# Changing a minibinder for an LpdD-like protein, trial by trial

The target is an LpdD-like chaperone-like domain-containing protein from Bacillota.

Target sequence: MNSIRERVGTGKYVVEGFAIWCGEALNITIGGGEKYHIGAVGIAIPSSLKGENKRSATTSVLCIQEHKEDEYARYAAKHLATALDCVVTVSIGIHIDDVSKEDIEVLSNNFKEIIDKFEKSLSSRTKSKSSLSYF

Starting minibinder: QLSLYFNSGSMSKKEVIKRAETFAKNIKADKKTMAFIKLALTKIRTKIKTIPDSTLTDEDDLEFLLSEALFFLQRVNLLAKEKNYDEAIRIIN

The predicted pose of the binder on its target:
Amino acid sequence: MNSIRERVGTGKYVVEGFAIWCGEALNITIGGGEKYHIGAVGIAIPSSLKGENKRSATTSVLCIQEHKEDEYARYAAKHLATALDCVVTVSIGIHIDDVSKEDIEVLSNNFKEIIDKFEKSLSSRTKSKSSLSYF
Amino acid sequence: QLSLYFNSGSMSKKEVIKRAETFAKNIKADKKTMAFIKLALTKIRTKIKTIPDSTLTDEDDLEFLLSEALFFLQRVNLLAKEKNYDEAIRIIN
């Protein structure tokens, strides 16, 4: 199975991930911070697989007990499934003990950056996948 | 948490803008950083008004648009706090 690894940030602000192509679908694990775990799992199904003429994806998220990664999992799955036009699953866990508001700001930015990196590095198999980024 | 994310039928482009404005008001930053955040908000308002409603029909399209706006605000916030003003200006443009 083909795989791609991405990493953003350093020290307690690191966000890194590993993406594996399973046929035409993706399975992605993202960890970060001081202790890696799985806090949420998301899956997105692109509109093309649902017979729809718009470029989007429909997302389902399972949050594993009081973890806030559900927002990150939902975003990552929808963004990448839409951009790459394939089914994407994301498992994500980012943890800092006694996290501050400033820590969350840095981690959130690094998370967005790793998703952008995955979009670019995984897009070699698709030709129409950059149009949903609004900013 | 799942029901909140799939209950997007109550969200609108106006509500996305309102939530982005609220998020920006809750950022603790100095006067100069807040000036860049206000510029980023202007770009968000302008961009959202140009997005055709026909592209926002999936249950979580508006939530995704909000996430995009919030990440953009956060990026501008951090660049300005690091005094990387040239890069902040570049991504706002």
């Amino acid at each position: 199975m083909n795989s791609i690894r991405e990493r953003v940030g350093t020290g307690k602000y690191v966000v890194e991930g590993f993406a594996i192509w399973c046929g035409e679908a993706l399975n992605i694990t993202i960890g970060g911070g001081e202790k890696y775990h799985i806090g949420a799992v998301g899956i997105a199904i692109p509109s093309s697989l649902k017979g729809e003429n718009k470029r989007s994806a429909t997302t389902s998220v399972l949050c594993i007990q009081e973890h806030k990664e559900d927002e990150y999992a939902r975003y990552a799955a929808k963004h990448l499934a839409t951009a790459l036009d394939c089914v994407v699953t994301v498992s994500i866990g980012i943890h800092i003990d006694d996290v501050s508001k400033e820590d969350i700001e840095v981690l959130s930015n690094n998370f967005k950056e790793i998703i952008d990196k995955f979009e670019k590095s995984l897009s070699s198999r698709t030709k129409s996948k950059s149009s949903l980024s609004y900013f | 948490q799942l029901s909140l994310y799939f209950n997007s039928g109550s969200m609108s482009k106006k509500e996305v803008i309102k939530r982005a404005e609220t998020f920006a008001k809750n950022i603790k930053a100095d006067k100069k950083t807040m000036a860049f955040i206000k510029l980023a908000l202007t770009k968000i308002r302008t961009k959202i008004k140009t997005i055709p409603d026909s592209t926002l029909t999936d249950e979580d399209d508006l939530e995704f648009l909000l996430s995009e706006a919030l990440f953009f605000l956060q990026r501008v916030n951090l660049l300005a706090k690091e005094k990387n003003y040239d890069e902040a200006i570049r991504i706002i443009n």

Every structure and binding outcome described here comes from computational prediction, not from measurement.

## 1. D60A

Problem: The starting design is our reference, the best so far. What does D60A, in its fourth helix, do?

Solution: Predicted binding is much weaker. D60 hydrogen-bonds to the target's T59 and forms a salt bridge with its K78. Alanine can do neither, which may explain why the variant finds no reliable placement on the target.

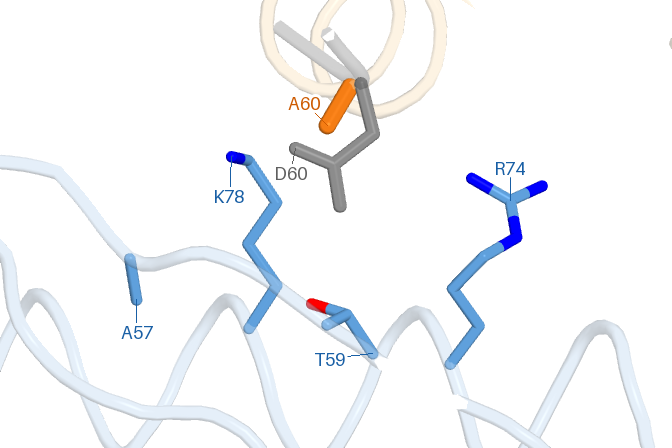
D60A near target T59, R74 and K78, with the old side chain gray, the new one orange and target residues blue. The close-ups each come from a single predicted structure, whose polar contacts are dashed; only those that persist from model to model count as bonds in the text.

## 2. F71L

Problem: How does F71L fare, farther along the same helix?

Solution: It is predicted to be very damaging. The ring of F71 sits among the target's Y75, S108, F111 and K112. Leucine is also hydrophobic but is smaller and not flat, so it probably fills this aromatic site poorly. No convincing complex emerges.

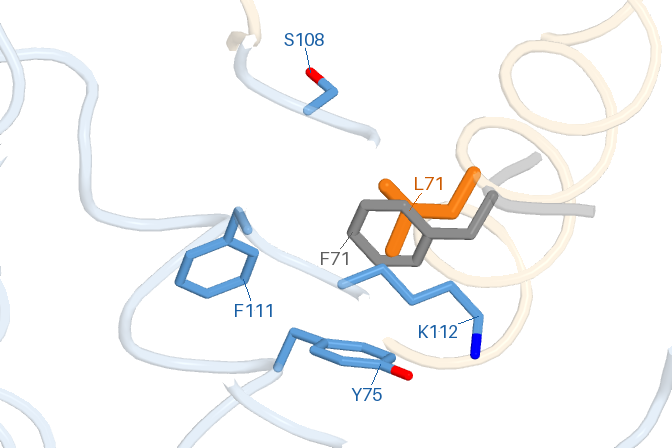
F71L with target Y75, S108, F111 and K112.

## 3. E68D

Problem: What happens when E68D shortens an acidic side chain in the fourth helix?

Solution: The variant comes out far behind in the prediction. E68 hydrogen-bonds to the target's Y75 and the backbone of Y134, and rests against both tyrosines and F135. Aspartate keeps the charge but may lack the reach, and the binding mode becomes uncertain.

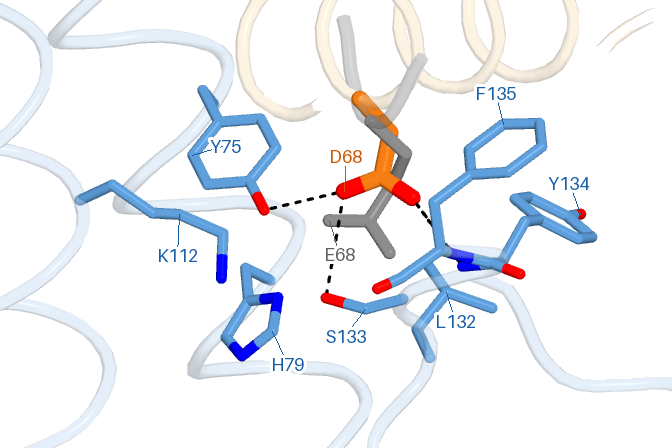
E68D with target Y75, Y134 and F135.

## 4. S67M and Q74I

Problem: What comes of pairing S67M with Q74I, two turns apart?

Solution: This is expected to be a much weaker binder. In the reference, S67 touches the target's Y75 and Q74 lies against its E105. Both changes replace polar side chains with hydrophobic ones, but with no dependable model of the complex, their effects cannot be separated.

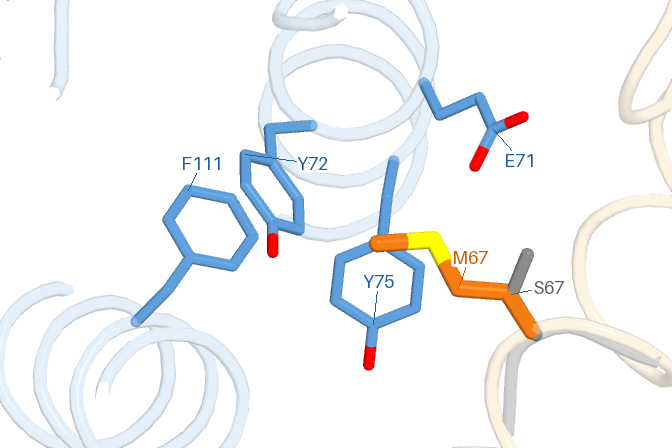
S67M with target E71, Y72, Y75 and F111.

## 5. S67M

Problem: What does S67M do alone?

Solution: It is predicted to be very harmful in this design, so the previous drop does not require Q74I. Methionine is longer than the serine next to the target's Y75, but could plausibly lie along a tyrosine ring. The contacts do not explain why the docking becomes unreliable.

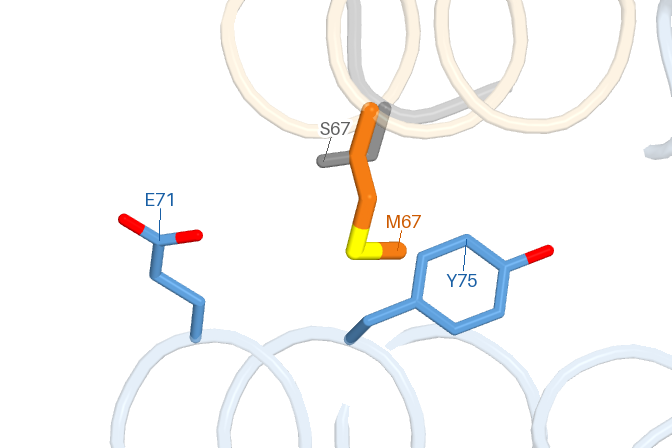
S67M beside target E71 and Y75.

## 6. I51E and E68H

Problem: How do I51E, in a loop, and E68H work together?

Solution: Predicted binding is far weaker. Both original residues touch the target's Y134. One change puts a charge into a hydrophobic contact, while the other removes the carboxylate that bonds to the target's Y75. Either could account for the lack of a well-defined complex.

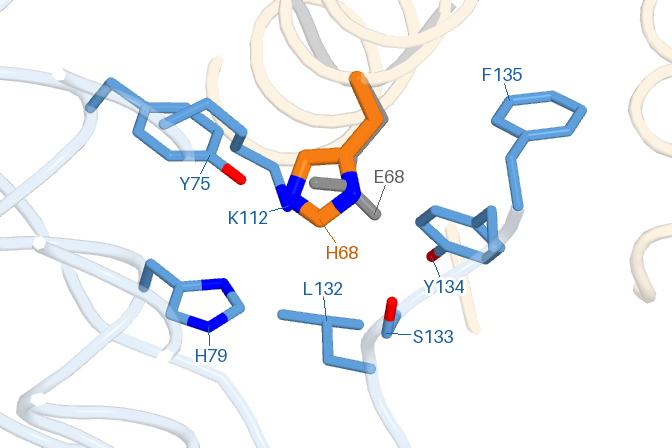
E68H with target Y75, Y134 and F135.

## 7. E63W and S67W

Problem: What do E63W and S67W do on neighboring helical turns?

Solution: The pair falls far behind in the prediction. Tryptophan cannot keep the salt bridge from E63 to the target's R74, and it is far bulkier than S67 beside the target's Y75. Lost charge pairing or crowding may be why the binder has no clear position.

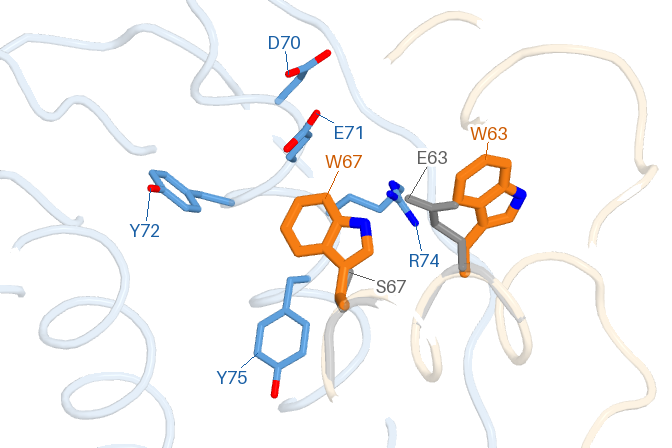
E63W and S67W with target E71, R74 and Y75.

## 8. L65P and R75K

Problem: What is the effect of L65P with R75K, both in the fourth helix?

Solution: Together they are predicted to be highly damaging, and no trustworthy arrangement is found. L65 rests against the target's Y134, while R75 only grazes its N109. Proline disrupts helical hydrogen bonding, making it the likelier cause, though it is not tested alone.

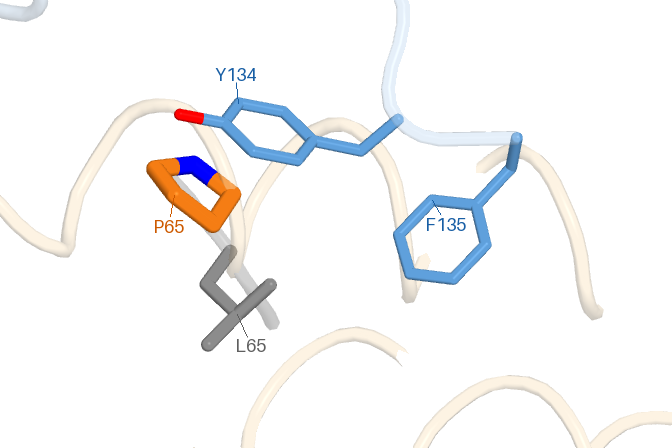
L65P beside target Y134 and F135.

## 9. I51Y and Q74N

Problem: What follows from I51Y in the loop and Q74N in the fourth helix?

Solution: Predicted binding is much stronger, and this becomes the reference. Y51 keeps isoleucine's contact with the target's Y134 and adds a hydrogen bond to that residue's backbone. N74 stays against the target's E105 and now bonds to its backbone too.

Elsewhere, the binder's K43, I48 and L65 gain contact with the target's F135, while K47 leaves Y134 and E68 loses its bond to the Y134 backbone. The new bonds and closer enclosure of F135 plausibly help, but neither change can take sole credit.

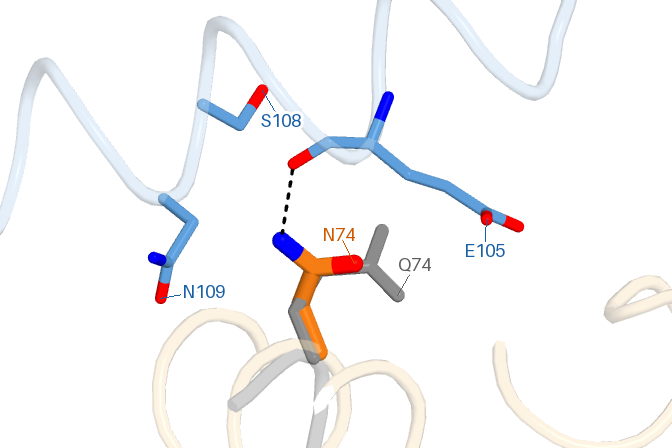
Q74N with target E105, S108 and N109.

## 10. K28P and S67M

Problem: How does this reference respond to the loop change K28P together with S67M?

Solution: The pair is predicted to be harmless but no improvement, so it is not kept. P28 rests against the target's K101, which lysine only brushed. M67 extends serine's contact with the target's Y75 to E71 and Y72. Since methionine is now accommodated, its effect seems to depend on the rest of the binder.

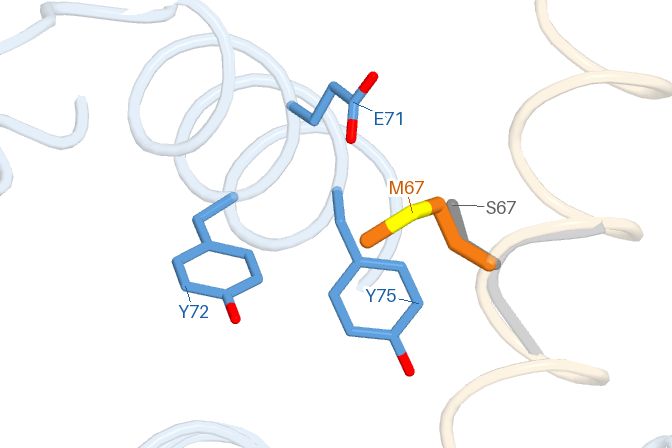
S67M with target E71, Y72 and Y75.

## 11. F64H and N74I

Problem: What do F64H and N74I do to the fourth helix's interface?

Solution: The variant is expected to be a far weaker binder, and its placement is uncertain. F64 lies among the target's Y75, K78, H79 and Y134, which may suit polar histidine less well. Isoleucine also lacks the amide with which N74 bonds to the target's E105 backbone. Either could matter.

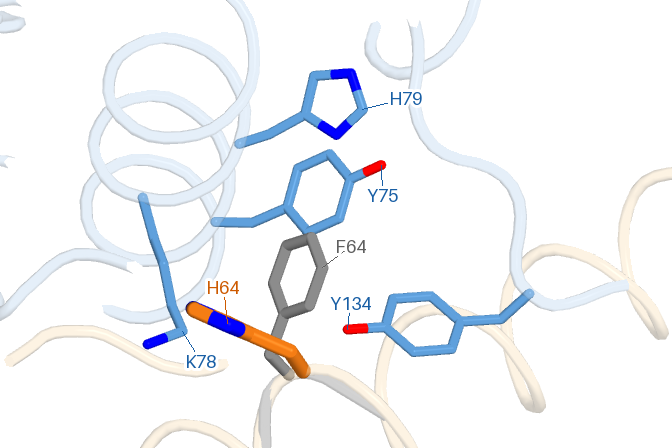
F64H with target Y75, K78, H79 and Y134.

## 12. F64N and N74W

Problem: What about F64N and N74W at the same positions?

Solution: They come out far behind in the prediction, with no credible complex. Asparagine offers little hydrophobic surface to the target's Y75 and H79, and tryptophan puts a large ring where a small amide met its E105. Again, the two effects are entangled.

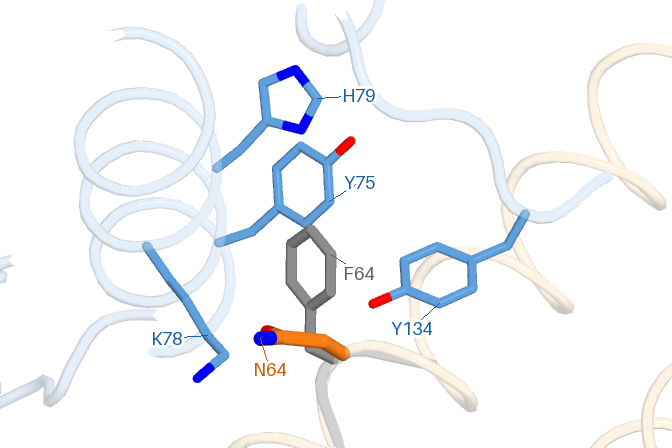
F64N with target Y75, K78, H79 and Y134.

## 13. I27S and A69F

Problem: How does I27S, in a loop, combine with A69F in the fourth helix?

Solution: Predicted binding is weaker. I27 skims the target's E105 and A69 touches its F135, but neither replacement keeps a consistent contact. The binder shifts, and its K43, I44 and K47 all lose F135. The new ring may crowd the space that F135 occupied, although I27S could contribute.

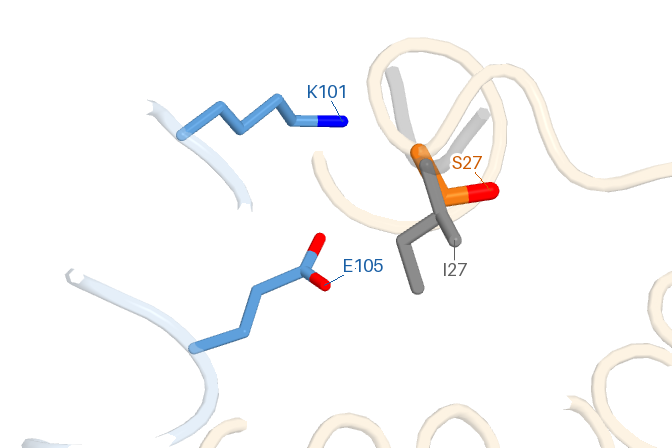
I27S with target K101 and E105.

## 14. Q1N

Problem: Does Q1N, at the binder's N-terminus, make a difference?

Solution: It is predicted to be tolerated, with essentially no change, and the reference stays. Neither amide has a lasting contact with the target in this comparison, so there is probably little to gain or lose.

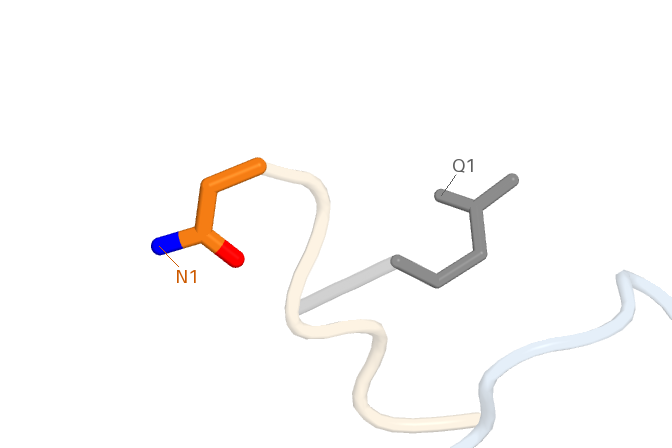
Q1N, with no target residue close enough to draw.

## 15. E68H

Problem: What does E68H do alone in the current reference?

Solution: It is predicted to be very harmful. E68 still hydrogen-bonds to the target's Y75 and lies against Y134 and F135. Histidine differs in shape and charge, and no reliable docking remains. Together with E68D, this suggests that both glutamate's length and its carboxylate matter.

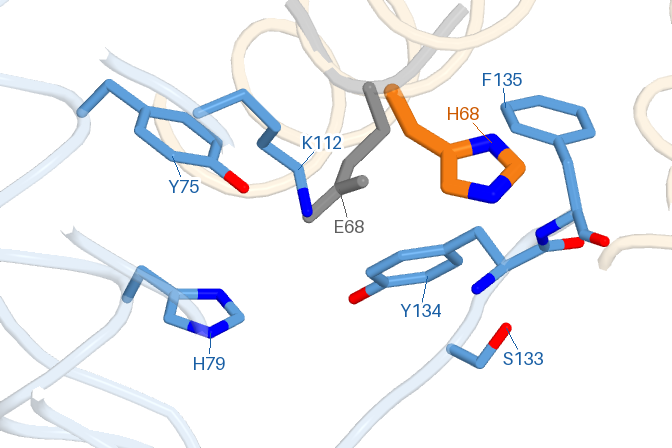
E68H with target Y75, Y134 and F135.

## 16. S67M and R75K

Problem: What happens when S67M is paired with R75K?

Solution: The variant comes out ahead in the prediction and becomes the reference. M67 spreads across the target's E71, Y72 and Y75, where serine reached only Y75. The binder's K75 preserves the salt bridge that arginine makes to the target's E113 in the outgoing reference. The added hydrophobic contact may help, but it brought no gain alongside K28P, so the credit belongs to the pair.

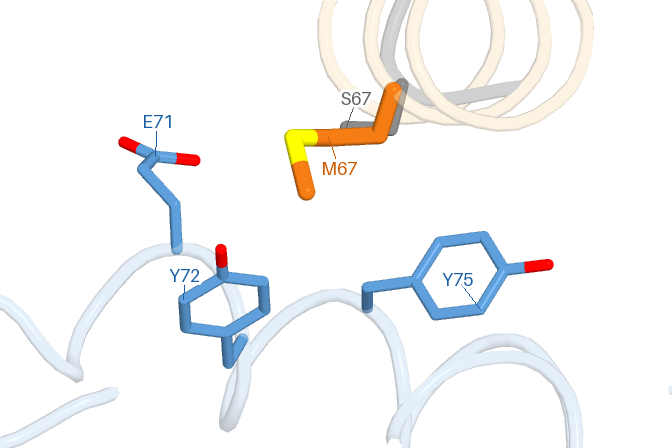
S67M with target E71, Y72 and Y75.

## 17. D58E and E68Q

Problem: What is the result of D58E, in a loop, together with E68Q?

Solution: Predicted binding is much weaker. E58 loses aspartate's faint contact with the target's K50, and Q68 retains none of glutamate's contacts with the target's Y75, Y134 and F135. The binder moves, pulling its I48 off F135 and its F64 and L65 off Y134. Given the other results at position 68, losing that carboxylate is the likelier cause, though it is not isolated here.

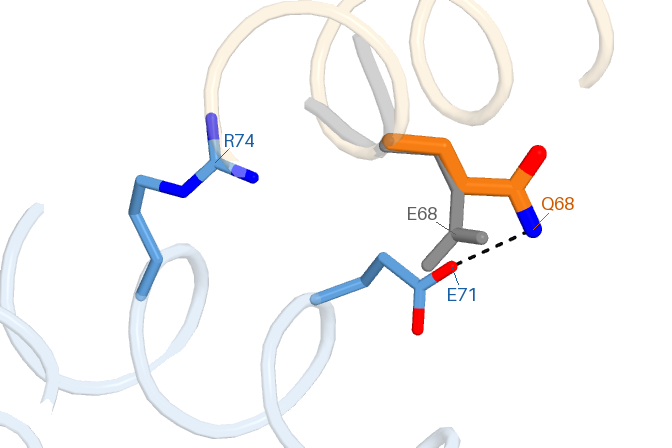
E68Q with target E71 and R74.

## 18. F64M

Problem: How does F64M, which swaps a ring for a flexible chain, compare?

Solution: It is predicted to be advantageous and is kept. M64 holds the contacts with the target's Y75, K78 and H79 but gives up L132 and Y134. The binder's L2 now meets the target's E71 and Y72, and its F6 meets E71, which M67 leaves. Methionine's flexibility may let the first helix settle against the target.

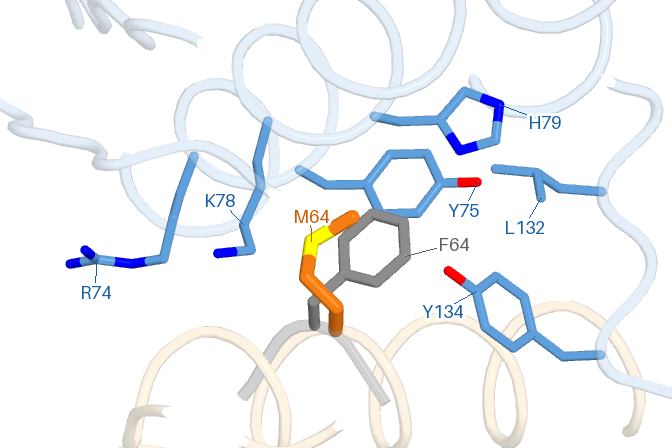
F64M with target Y75, K78, H79, L132 and Y134.

## What this target wants

The best design carries I51Y, F64M, S67M, Q74N and R75K. It is expected to be a much stronger binder than the starting design, and its interface is modelled with confidence.

Final sequence: QLSLYFNSGSMSKKEVIKRAETFAKNIKADKKTMAFIKLALTKIRTKIKTYPDSTLTDEDDLEMLLMEALFFLNKVNLLAKEKNYDEAIRIIN

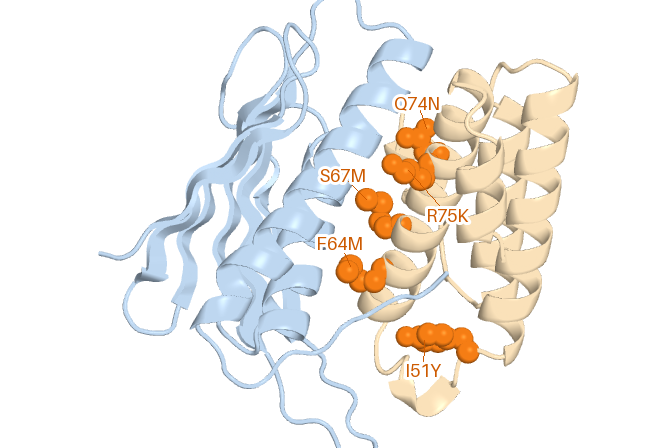
The final complex, with the target pale blue, the binder pale orange and the changed side chains as orange spheres.

The predictions favor a fourth helix built around the target's Y75. Binder position 68 prefers glutamate to hydrogen-bond with it, and position 71 prefers phenylalanine among the target's Y72, Y75, F111 and K112. Position 64 suits a hydrophobic side chain, with methionine ahead of phenylalanine. Methionine at 67 fits only in some sequence contexts.

The target's F135 is enclosed by the binder's K43, I44, K47, I48, L65, A69 and F72, with Y51 against the neighboring target residue Y134. Charges pair up around this hydrophobic center. The binder's D58, D60 and D61 surround the target's K78, E63 meets R74, and K75 meets E113. The binder's N74, N77 and K81 all offer polar partners to the target's E105.

The predictions argue most directly against alanine at 60, leucine at 71, and aspartate or histidine at 68. Paired changes give more tentative warnings against proline at 65, tryptophan at 63 and 67, polar residues at 64, glutamine at 68, a large ring at 69, and bulky hydrophobic residues at 74.